# Substitutions in a nanobody against a YchJ-like protein

The target is a bacterial YchJ-like middle NTF2-like domain-containing protein.

Target sequence: MKSFANKPCPCGSNRKYKKCCMLLHKGKSANSALELMKSRYSAYATKNYRYILKTEHPSKQICEDEIKAFCEYRFKKLEILDCVQNDQEAFVEFKAYIDDFILHERSRFVKEDGVWYYIDGIIFD

Starting nanobody, numbered sequentially along the chain: EVQLVESGGGLVQPGGSLTLSCAASGSISRFFSMAWYRQAPGKKRELVAGILLRGKTYYMDSVKGRFTISRDNAKNSVYLQMNSLRAEDTAVYYCAASKRPYSSEDYWGQGTLVTVSS

Structure prediction before any mutation:
Amino acid sequence: MKSFANKPCPCGSNRKYKKCCMLLHKGKSANSALELMKSRYSAYATKNYRYILKTEHPSKQICEDEIKAFCEYRFKKLEILDCVQNDQEAFVEFKAYIDDFILHERSRFVKEDGVWYYIDGIIFD
Amino acid sequence: EVQLVESGGGLVQPGGSLTLSCAASGSISRFFSMAWYRQAPGKKRELVAGILLRGKTYYMDSVKGRFTISRDNAKNSVYLQMNSLRAEDTAVYYCAASKRPYSSEDYWGQGTLVTVSS
Repeated sequence: MKSFANKPCPCGSNRKYKKCCMLLHKGKSANSALELMKSRYSAYATKNYRYILKTEHPSKQICEDEIKAFCEYRFKKLEILDCVQNDQEAFVEFKAYIDDFILHERSRFVKEDGVWYYIDGIIFD
Repeated sequence: EVQLVESGGGLVQPGGSLTLSCAASGSISRFFSMAWYRQAPGKKRELVAGILLRGKTYYMDSVKGRFTISRDNAKNSVYLQMNSLRAEDTAVYYCAASKRPYSSEDYWGQGTLVTVSS
């Protein structure tokens, strides 16, 4: 975990992890769905499965072991394609370059009691 | 539309072994995850084992060391090898697949019954 602190943030911001997504992983609230999405990508890349669990919408039933398994991939690059947000709902479309494959998703986020959560998404070919 | 078809269920004695197969109508390389679930009468459907892209696997605690999930991309099939079967493994077993690595399964098979009984 601390071995990532001085490295570039996985989210692609060109800031050090400790000055970027690590702040959110340590307790800072995301100010937007885009910031949340980038911080979740960084959490996968740094094997922080607890942050993924914390930021999933409470209505979701998710398997901790699956999240841990997904964290074992090598996360190489994040590319943001689109972001649309209103007061309560947002969509972020991205490509995540993982090992030898690309995850292209349009993710949906909802804001409840001032907090953004990931809720679902559509996967593209 | 992708179809998943399970096979290999049946009656087996405690301590026995059984292999379940799940054949897909299309390439399984398009799915981010494939998994086996089971549902005993009167119980909630529960995850048994899963396999992600490039072969990463995970298991529920009660089957670790007894069950092995694997896949054969050439046959578009996923397998569940079940060893040291117990009465509590009796259930209908379902194959499922998702384009996403972490939540609701997009596709489900019809199920295959496994009965572990003396």

Every structure and binding outcome here is a computed prediction, with no measured affinity behind it.

## 1. Positions 52 and 100

Binder Leu52 touches target Ala69, Phe70 and Tyr73, while binder Arg100 hydrogen-bonds to the target's Gly121 backbone. What follows from changing leucine 52 to isoleucine and arginine 100 to glycine?

Prediction: The mutant scores about level with the starting design, which remains the incumbent. In a shifted pose, Ile52 keeps those neighbours and adds target Glu66, perhaps offsetting the lost arginine contacts.

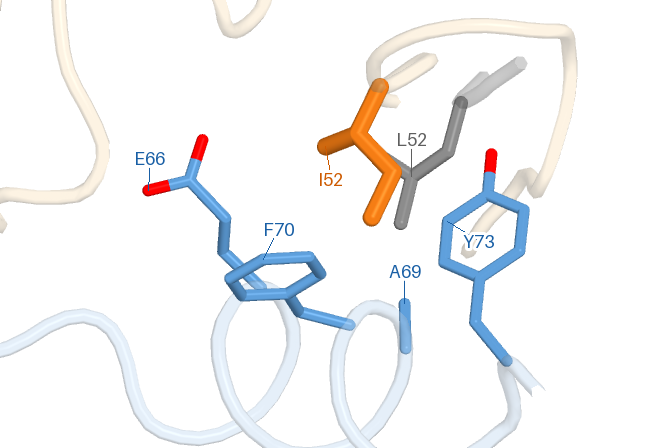
Leucine 52 to isoleucine, old side chain gray and new orange, with target Glu66, Ala69, Phe70 and Tyr73 in blue. The close-ups each come from a single predicted structure, whose polar contacts are dashed; the text counts only contacts that most of the models share.

## 2. Position 32

Binder Phe32 rests against target Phe70, Tyr73 and Phe101. Does changing phenylalanine 32 to methionine matter?

Prediction: Expected affinity hardly moves, and the incumbent stays. Met32 trades target Phe70 for Ile98 and adds a backbone hydrogen bond with Tyr73, so a flexible hydrophobic chain seems adequate here.

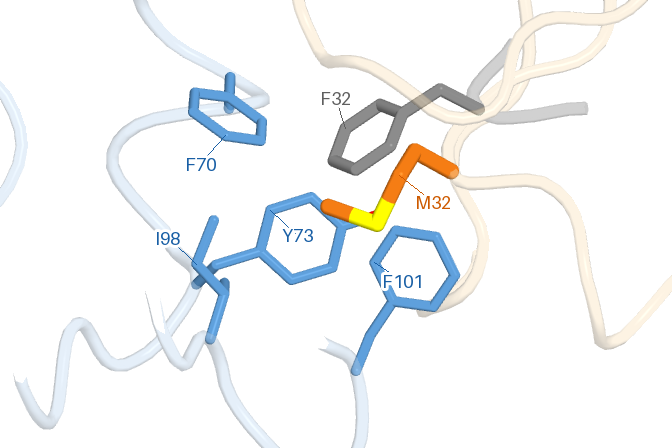
Phenylalanine 32 to methionine, with target Phe70, Tyr73, Ile98 and Phe101.

## 3. Positions 33, 58 and 59

Binder Tyr58 lies across target Cys63, Asp65, Glu66 and Ala69, hydrogen-bonding to Glu66; binder Ser33 and Tyr59 only graze this stretch. What about serine 33 to glycine, tyrosine 58 to proline and tyrosine 59 to histidine?

Prediction: This mutant scores far below the incumbent and cannot be placed reliably. Proline may cost both ring packing and backbone shape, though the three effects cannot be separated.

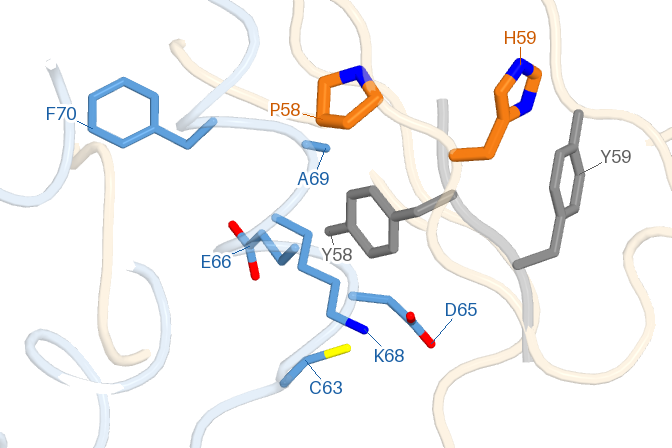
Tyrosine 58 to proline and tyrosine 59 to histidine, overlaid on the earlier pose near target Cys63, Asp65, Glu66 and Ala69.

## 4. Position 54

Binder Arg54 forms a salt bridge with target Asp100 and touches Phe101. What does changing arginine 54 to glutamine do?

Prediction: The predicted effect is neutral, leaving the incumbent in place. Gln54 keeps only target Phe101, suggesting that the salt bridge contributes little.

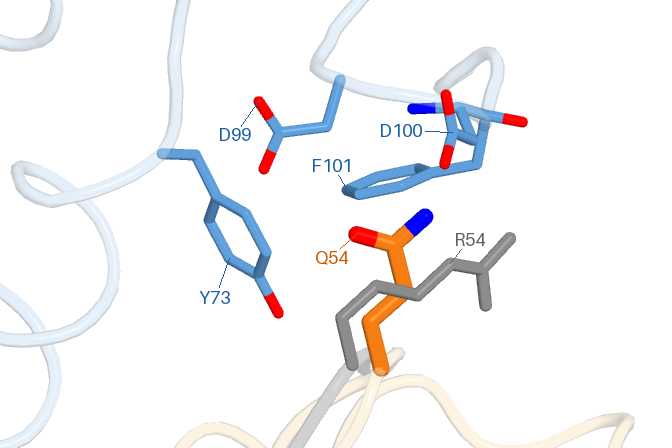
Arginine 54 to glutamine, beside target Asp100 and Phe101.

## 5. Position 58

Binder Tyr58 offers a ring to target Cys63, Asp65 and Ala69, and a hydrogen bond to Glu66. How does tyrosine 58 to asparagine fare?

Prediction: It is predicted to bind far more weakly, with no dependable pose. This substitution stands alone, so position 58 matters; a short amide probably cannot cover the same surface.

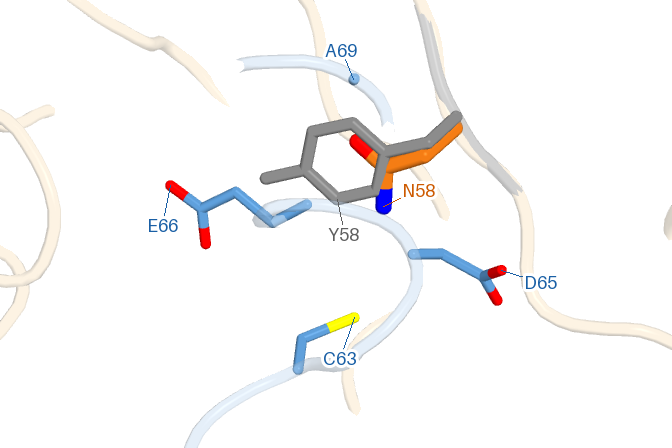
Tyrosine 58 to asparagine, overlaid on the earlier pose near target Cys63, Asp65, Glu66 and Ala69.

## 6. Positions 53 and 58

Binder Leu53 contacts target Tyr73 and Phe101, and binder Tyr58 bonds to target Glu66. What if we change leucine 53 to isoleucine and tyrosine 58 to phenylalanine?

Prediction: Modelled binding is about the same, and the incumbent holds. Ile53 preserves its contacts, while Phe58 keeps the packing without the hydrogen bond. The ring apparently matters more than the hydroxyl.

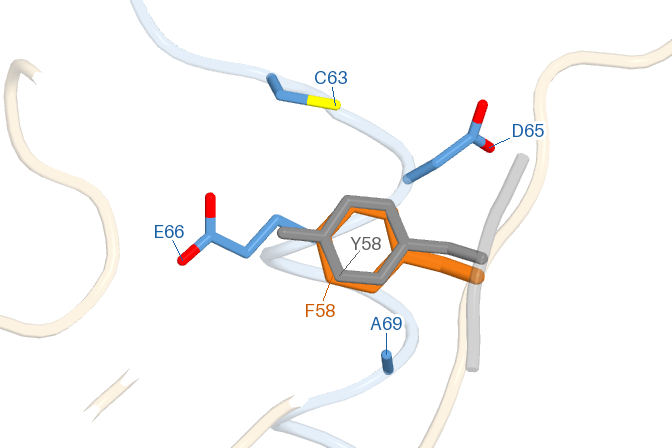
Tyrosine 58 to phenylalanine, with target Cys63, Asp65, Glu66 and Ala69.

## 7. Positions 56 and 103

Binder Lys56 leans on target Glu72 and Tyr73; binder Ser103 has no steady partner. What comes of lysine 56 to leucine with serine 103 to aspartate?

Prediction: The pair is expected to reduce affinity sharply, and no convincing complex emerges. Both substitutions make the binder more negative, which may suit this acidic target surface poorly.

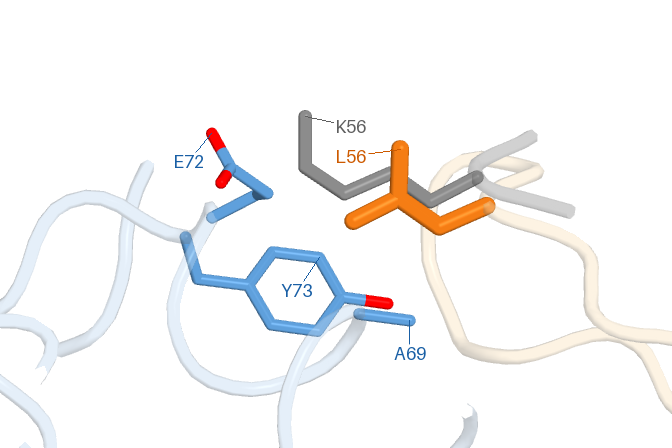
Lysine 56 to leucine, with target Ala69, Glu72 and Tyr73.

## 8. Positions 30 and 103

Binder Arg30 just brushes target Asp125, and binder Ser103 lacks a lasting contact. What do you expect from arginine 30 to threonine and serine 103 to histidine?

Prediction: The mutant scores above the incumbent and replaces it, carrying both substitutions forward. His103 packs against target Tyr118 and hydrogen-bonds to it, while Thr30 finds no stable partner. The new contact is a plausible cause, but neither substitution is tested alone.

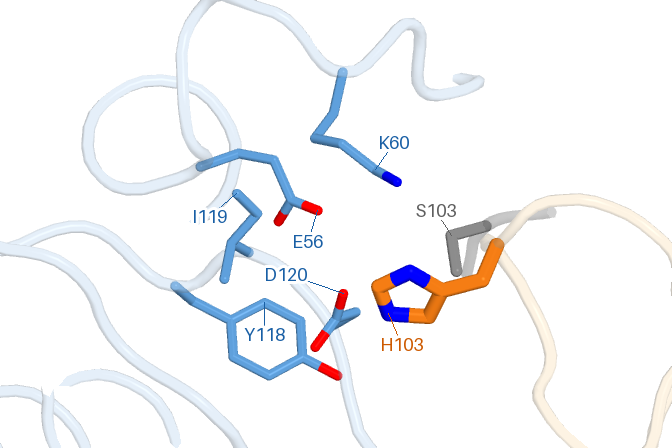
Serine 103 to histidine, with target Glu56, Lys60, Tyr118 and Asp120.

## 9. Positions 58 and 101

Binder Tyr58 covers the patch around target Glu66, and binder Pro101 meets target Phe70. Where do tyrosine 58 to leucine and proline 101 to valine lead?

Prediction: This is expected to be a much weaker binder, with its placement uncertain. Leucine may be a poor stand-in for a flat ring, and losing proline may loosen the CDR3 loop.

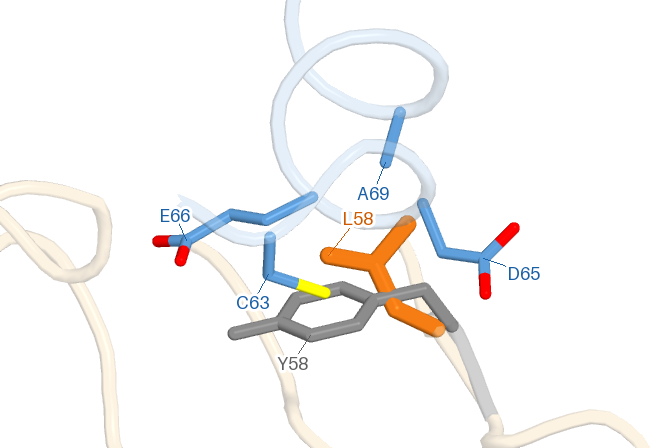
Tyrosine 58 to leucine, overlaid on the earlier pose near target Cys63, Asp65, Glu66 and Ala69.

## 10. Positions 32, 53 and 54

Binder Phe32, Leu53 and Arg54 all touch target Phe101, and the arginine pairs with target Asp100. What happens with phenylalanine 32 to tryptophan, leucine 53 to methionine and arginine 54 to phenylalanine?

Prediction: The mutant is predicted to bind more tightly and becomes the incumbent. The pose shifts, and Trp32 hydrogen-bonds to target Glu66 while touching Phe70, Leu103 and Ile123. Met53 also reaches target Ile123, and Phe54 lies against target Tyr73, Phe101, Ile102 and Leu103.

Together they probably bury this hydrophobic patch better. Binder Asp61 also leaves the vicinity of target Asp65, which may ease repulsion.

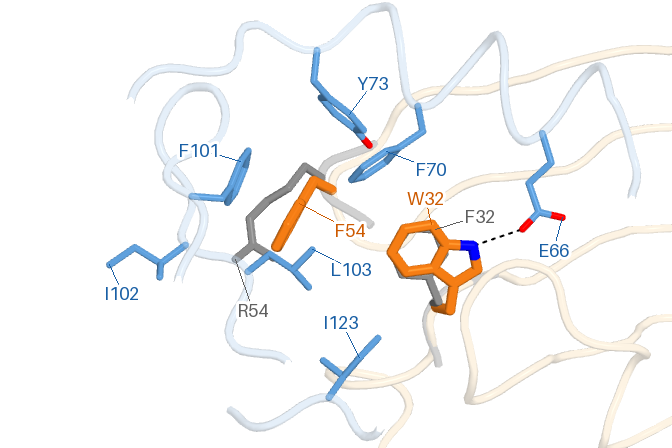
Arginine 54 to phenylalanine and phenylalanine 32 to tryptophan, with the old binder overlaid on the new pose near target Glu66, Phe70, Tyr73 and Phe101.

## 11. Positions 29, 53 and 58

Binder Ser29 grazes target Asp125, Met53 touches target Ile123, and Tyr58 bonds to target Glu66. How about serine 29 to arginine, methionine 53 to aspartate and tyrosine 58 to lysine?

Prediction: The predicted effect is strongly negative, leaving no trustworthy pose. Losing the ring at 58 could suffice, and a charge beside target Ile123 may add to the cost.

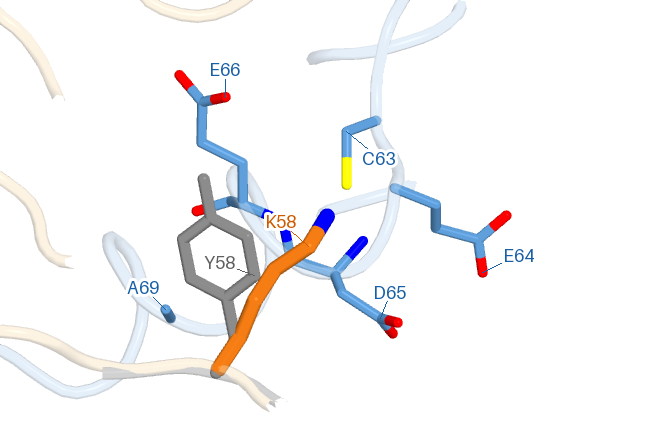
Tyrosine 58 to lysine, overlaid on the earlier pose near target Cys63, Asp65, Glu66 and Ala69.

## 12. Position 105

Binder Glu105, in CDR3, makes no consistent contact with the target. What does glutamate 105 to proline bring?

Prediction: It is expected to enhance affinity, giving a new incumbent. The contacts do not explain this: Pro105 has no steady partner either, and a few interactions disappear, including binder Tyr58's hydrogen bond. A stiffer loop or the removal of a negative charge might be responsible.

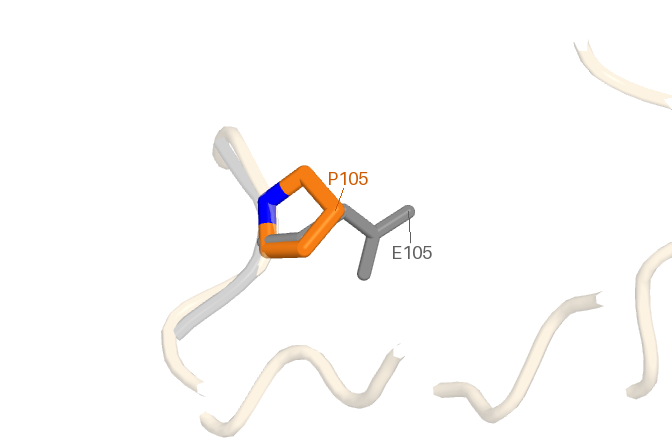
Glutamate 105 to proline, with no target residue near enough to draw.

## 13. Positions 56, 58 and 101

Binder Lys56 and Tyr58 line the target helix around Ala69, while binder Pro101 now meets target Lys60, Tyr118 and Ile123. What results from lysine 56 to phenylalanine, tyrosine 58 to arginine and proline 101 to asparagine?

Prediction: The combination scores far below the incumbent, and its docking is unresolved. Arginine may not replace the ring even beside acidic residues, although either other substitution could contribute.

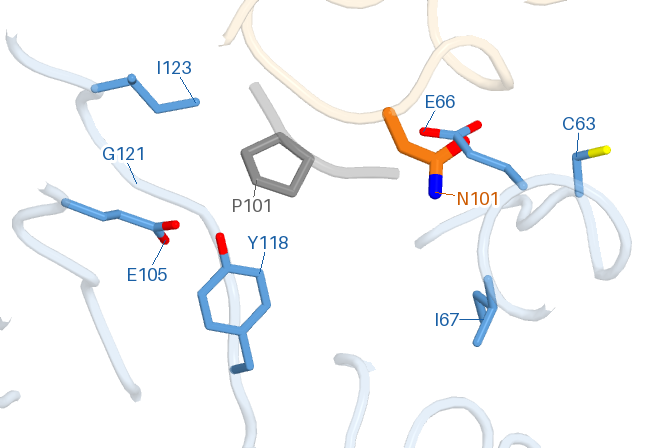
Proline 101 to asparagine, overlaid on the earlier pose near target Glu66, Tyr118 and Ile123.

## 14. Positions 30, 52 and 54

Binder Thr30 touches target Ile123 and Asp125; binder Leu52 and Phe54 between them cover target Ala69, Phe70, Tyr73 and Phe101. What of threonine 30 to asparagine, leucine 52 to tyrosine and phenylalanine 54 to valine?

Prediction: A much weaker binder is expected, without a credible pose. Tyrosine may crowd the target helix, while valine may leave the hydrophobic patch underfilled.

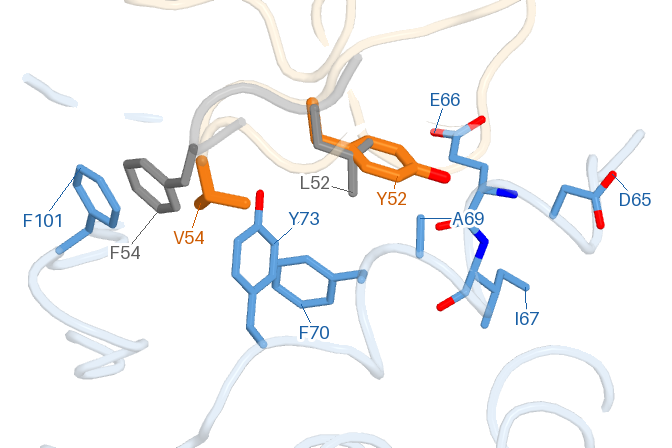
Phenylalanine 54 to valine and leucine 52 to tyrosine, overlaid on the earlier pose near target Ala69, Phe70, Tyr73 and Phe101.

## 15. Positions 32, 56 and 100

Binder Trp32 bonds to target Glu66, Lys56 lies along target Glu72, and Arg100 now forms a salt bridge with target Asp120. What if we change tryptophan 32 to phenylalanine, lysine 56 to arginine and arginine 100 to glycine?

Prediction: The mutant is predicted to bind more weakly and is dropped. Arg56 gains a hydrogen bond to the target's Glu72 backbone, but Phe32 keeps only target Phe70, and Gly100 loses the salt bridge. The losses presumably outweigh the gains.

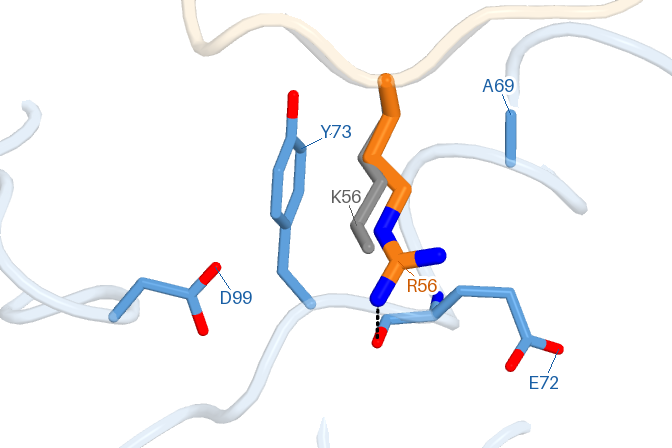
Lysine 56 to arginine, with target Ala69, Glu72 and Tyr73.

## 16. Positions 52, 56 and 102

Binder Leu52 and Lys56 both touch target Ala69; binder Tyr102 hydrogen-bonds to target Tyr44 and contacts Glu56, Glu66 and Ile67. How do leucine 52 to tyrosine, lysine 56 to tryptophan and tyrosine 102 to valine fare?

Prediction: They are expected to reduce affinity greatly, and no reliable arrangement is found. The larger rings may crowd the helix, and valine probably cannot match tyrosine's reach.

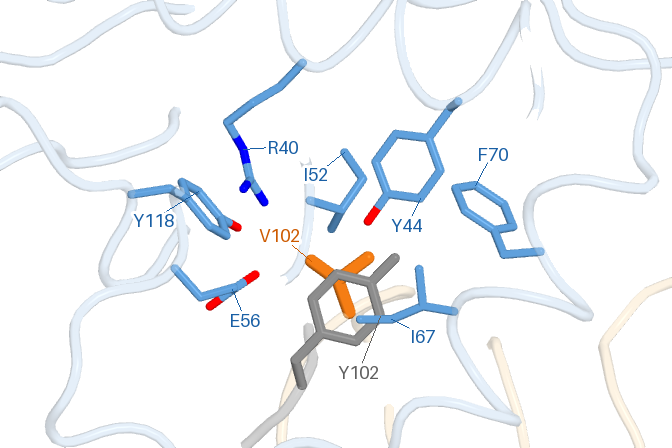
Tyrosine 102 to valine, with target Tyr44, Glu56 and Ile67.

## What the predictions favor

The best design is mutant 12, which scores far above the start and carries Thr30, Trp32, Met53, Phe54, His103 and Pro105.

Final sequence: EVQLVESGGGLVQPGGSLTLSCAASGSISTFWSMAWYRQAPGKKRELVAGILMFGKTYYMDSVKGRFTISRDNAKNSVYLQMNSLRAEDTAVYYCAASKRPYHSPDYWGQGTLVTVSS

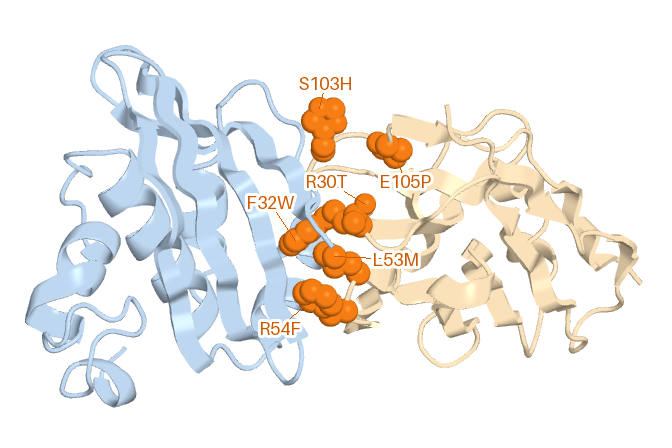
The final complex, target pale blue and binder pale orange, with side chains that differ from the start as orange spheres.

The predictions favor an aromatic ring at binder position 58, with the hydroxyl optional. They also favor binder Trp32, Met53 and Phe54, as a group, over the target's hydrophobic patch of Phe70, Tyr73, Phe101 and Ile123. Binder Pro105 helps without a steady contact, and Thr30 and His103 help as a pair.

Less certainly, since the evidence comes from combined substitutions, the binder does best with leucine or isoleucine at 52, lysine at 56, and Arg100, Pro101 and Tyr102 in CDR3. The predictions argue against non-aromatic residues at 58 and, more tentatively, against bulky rings at 52 or 56 and added negative charge.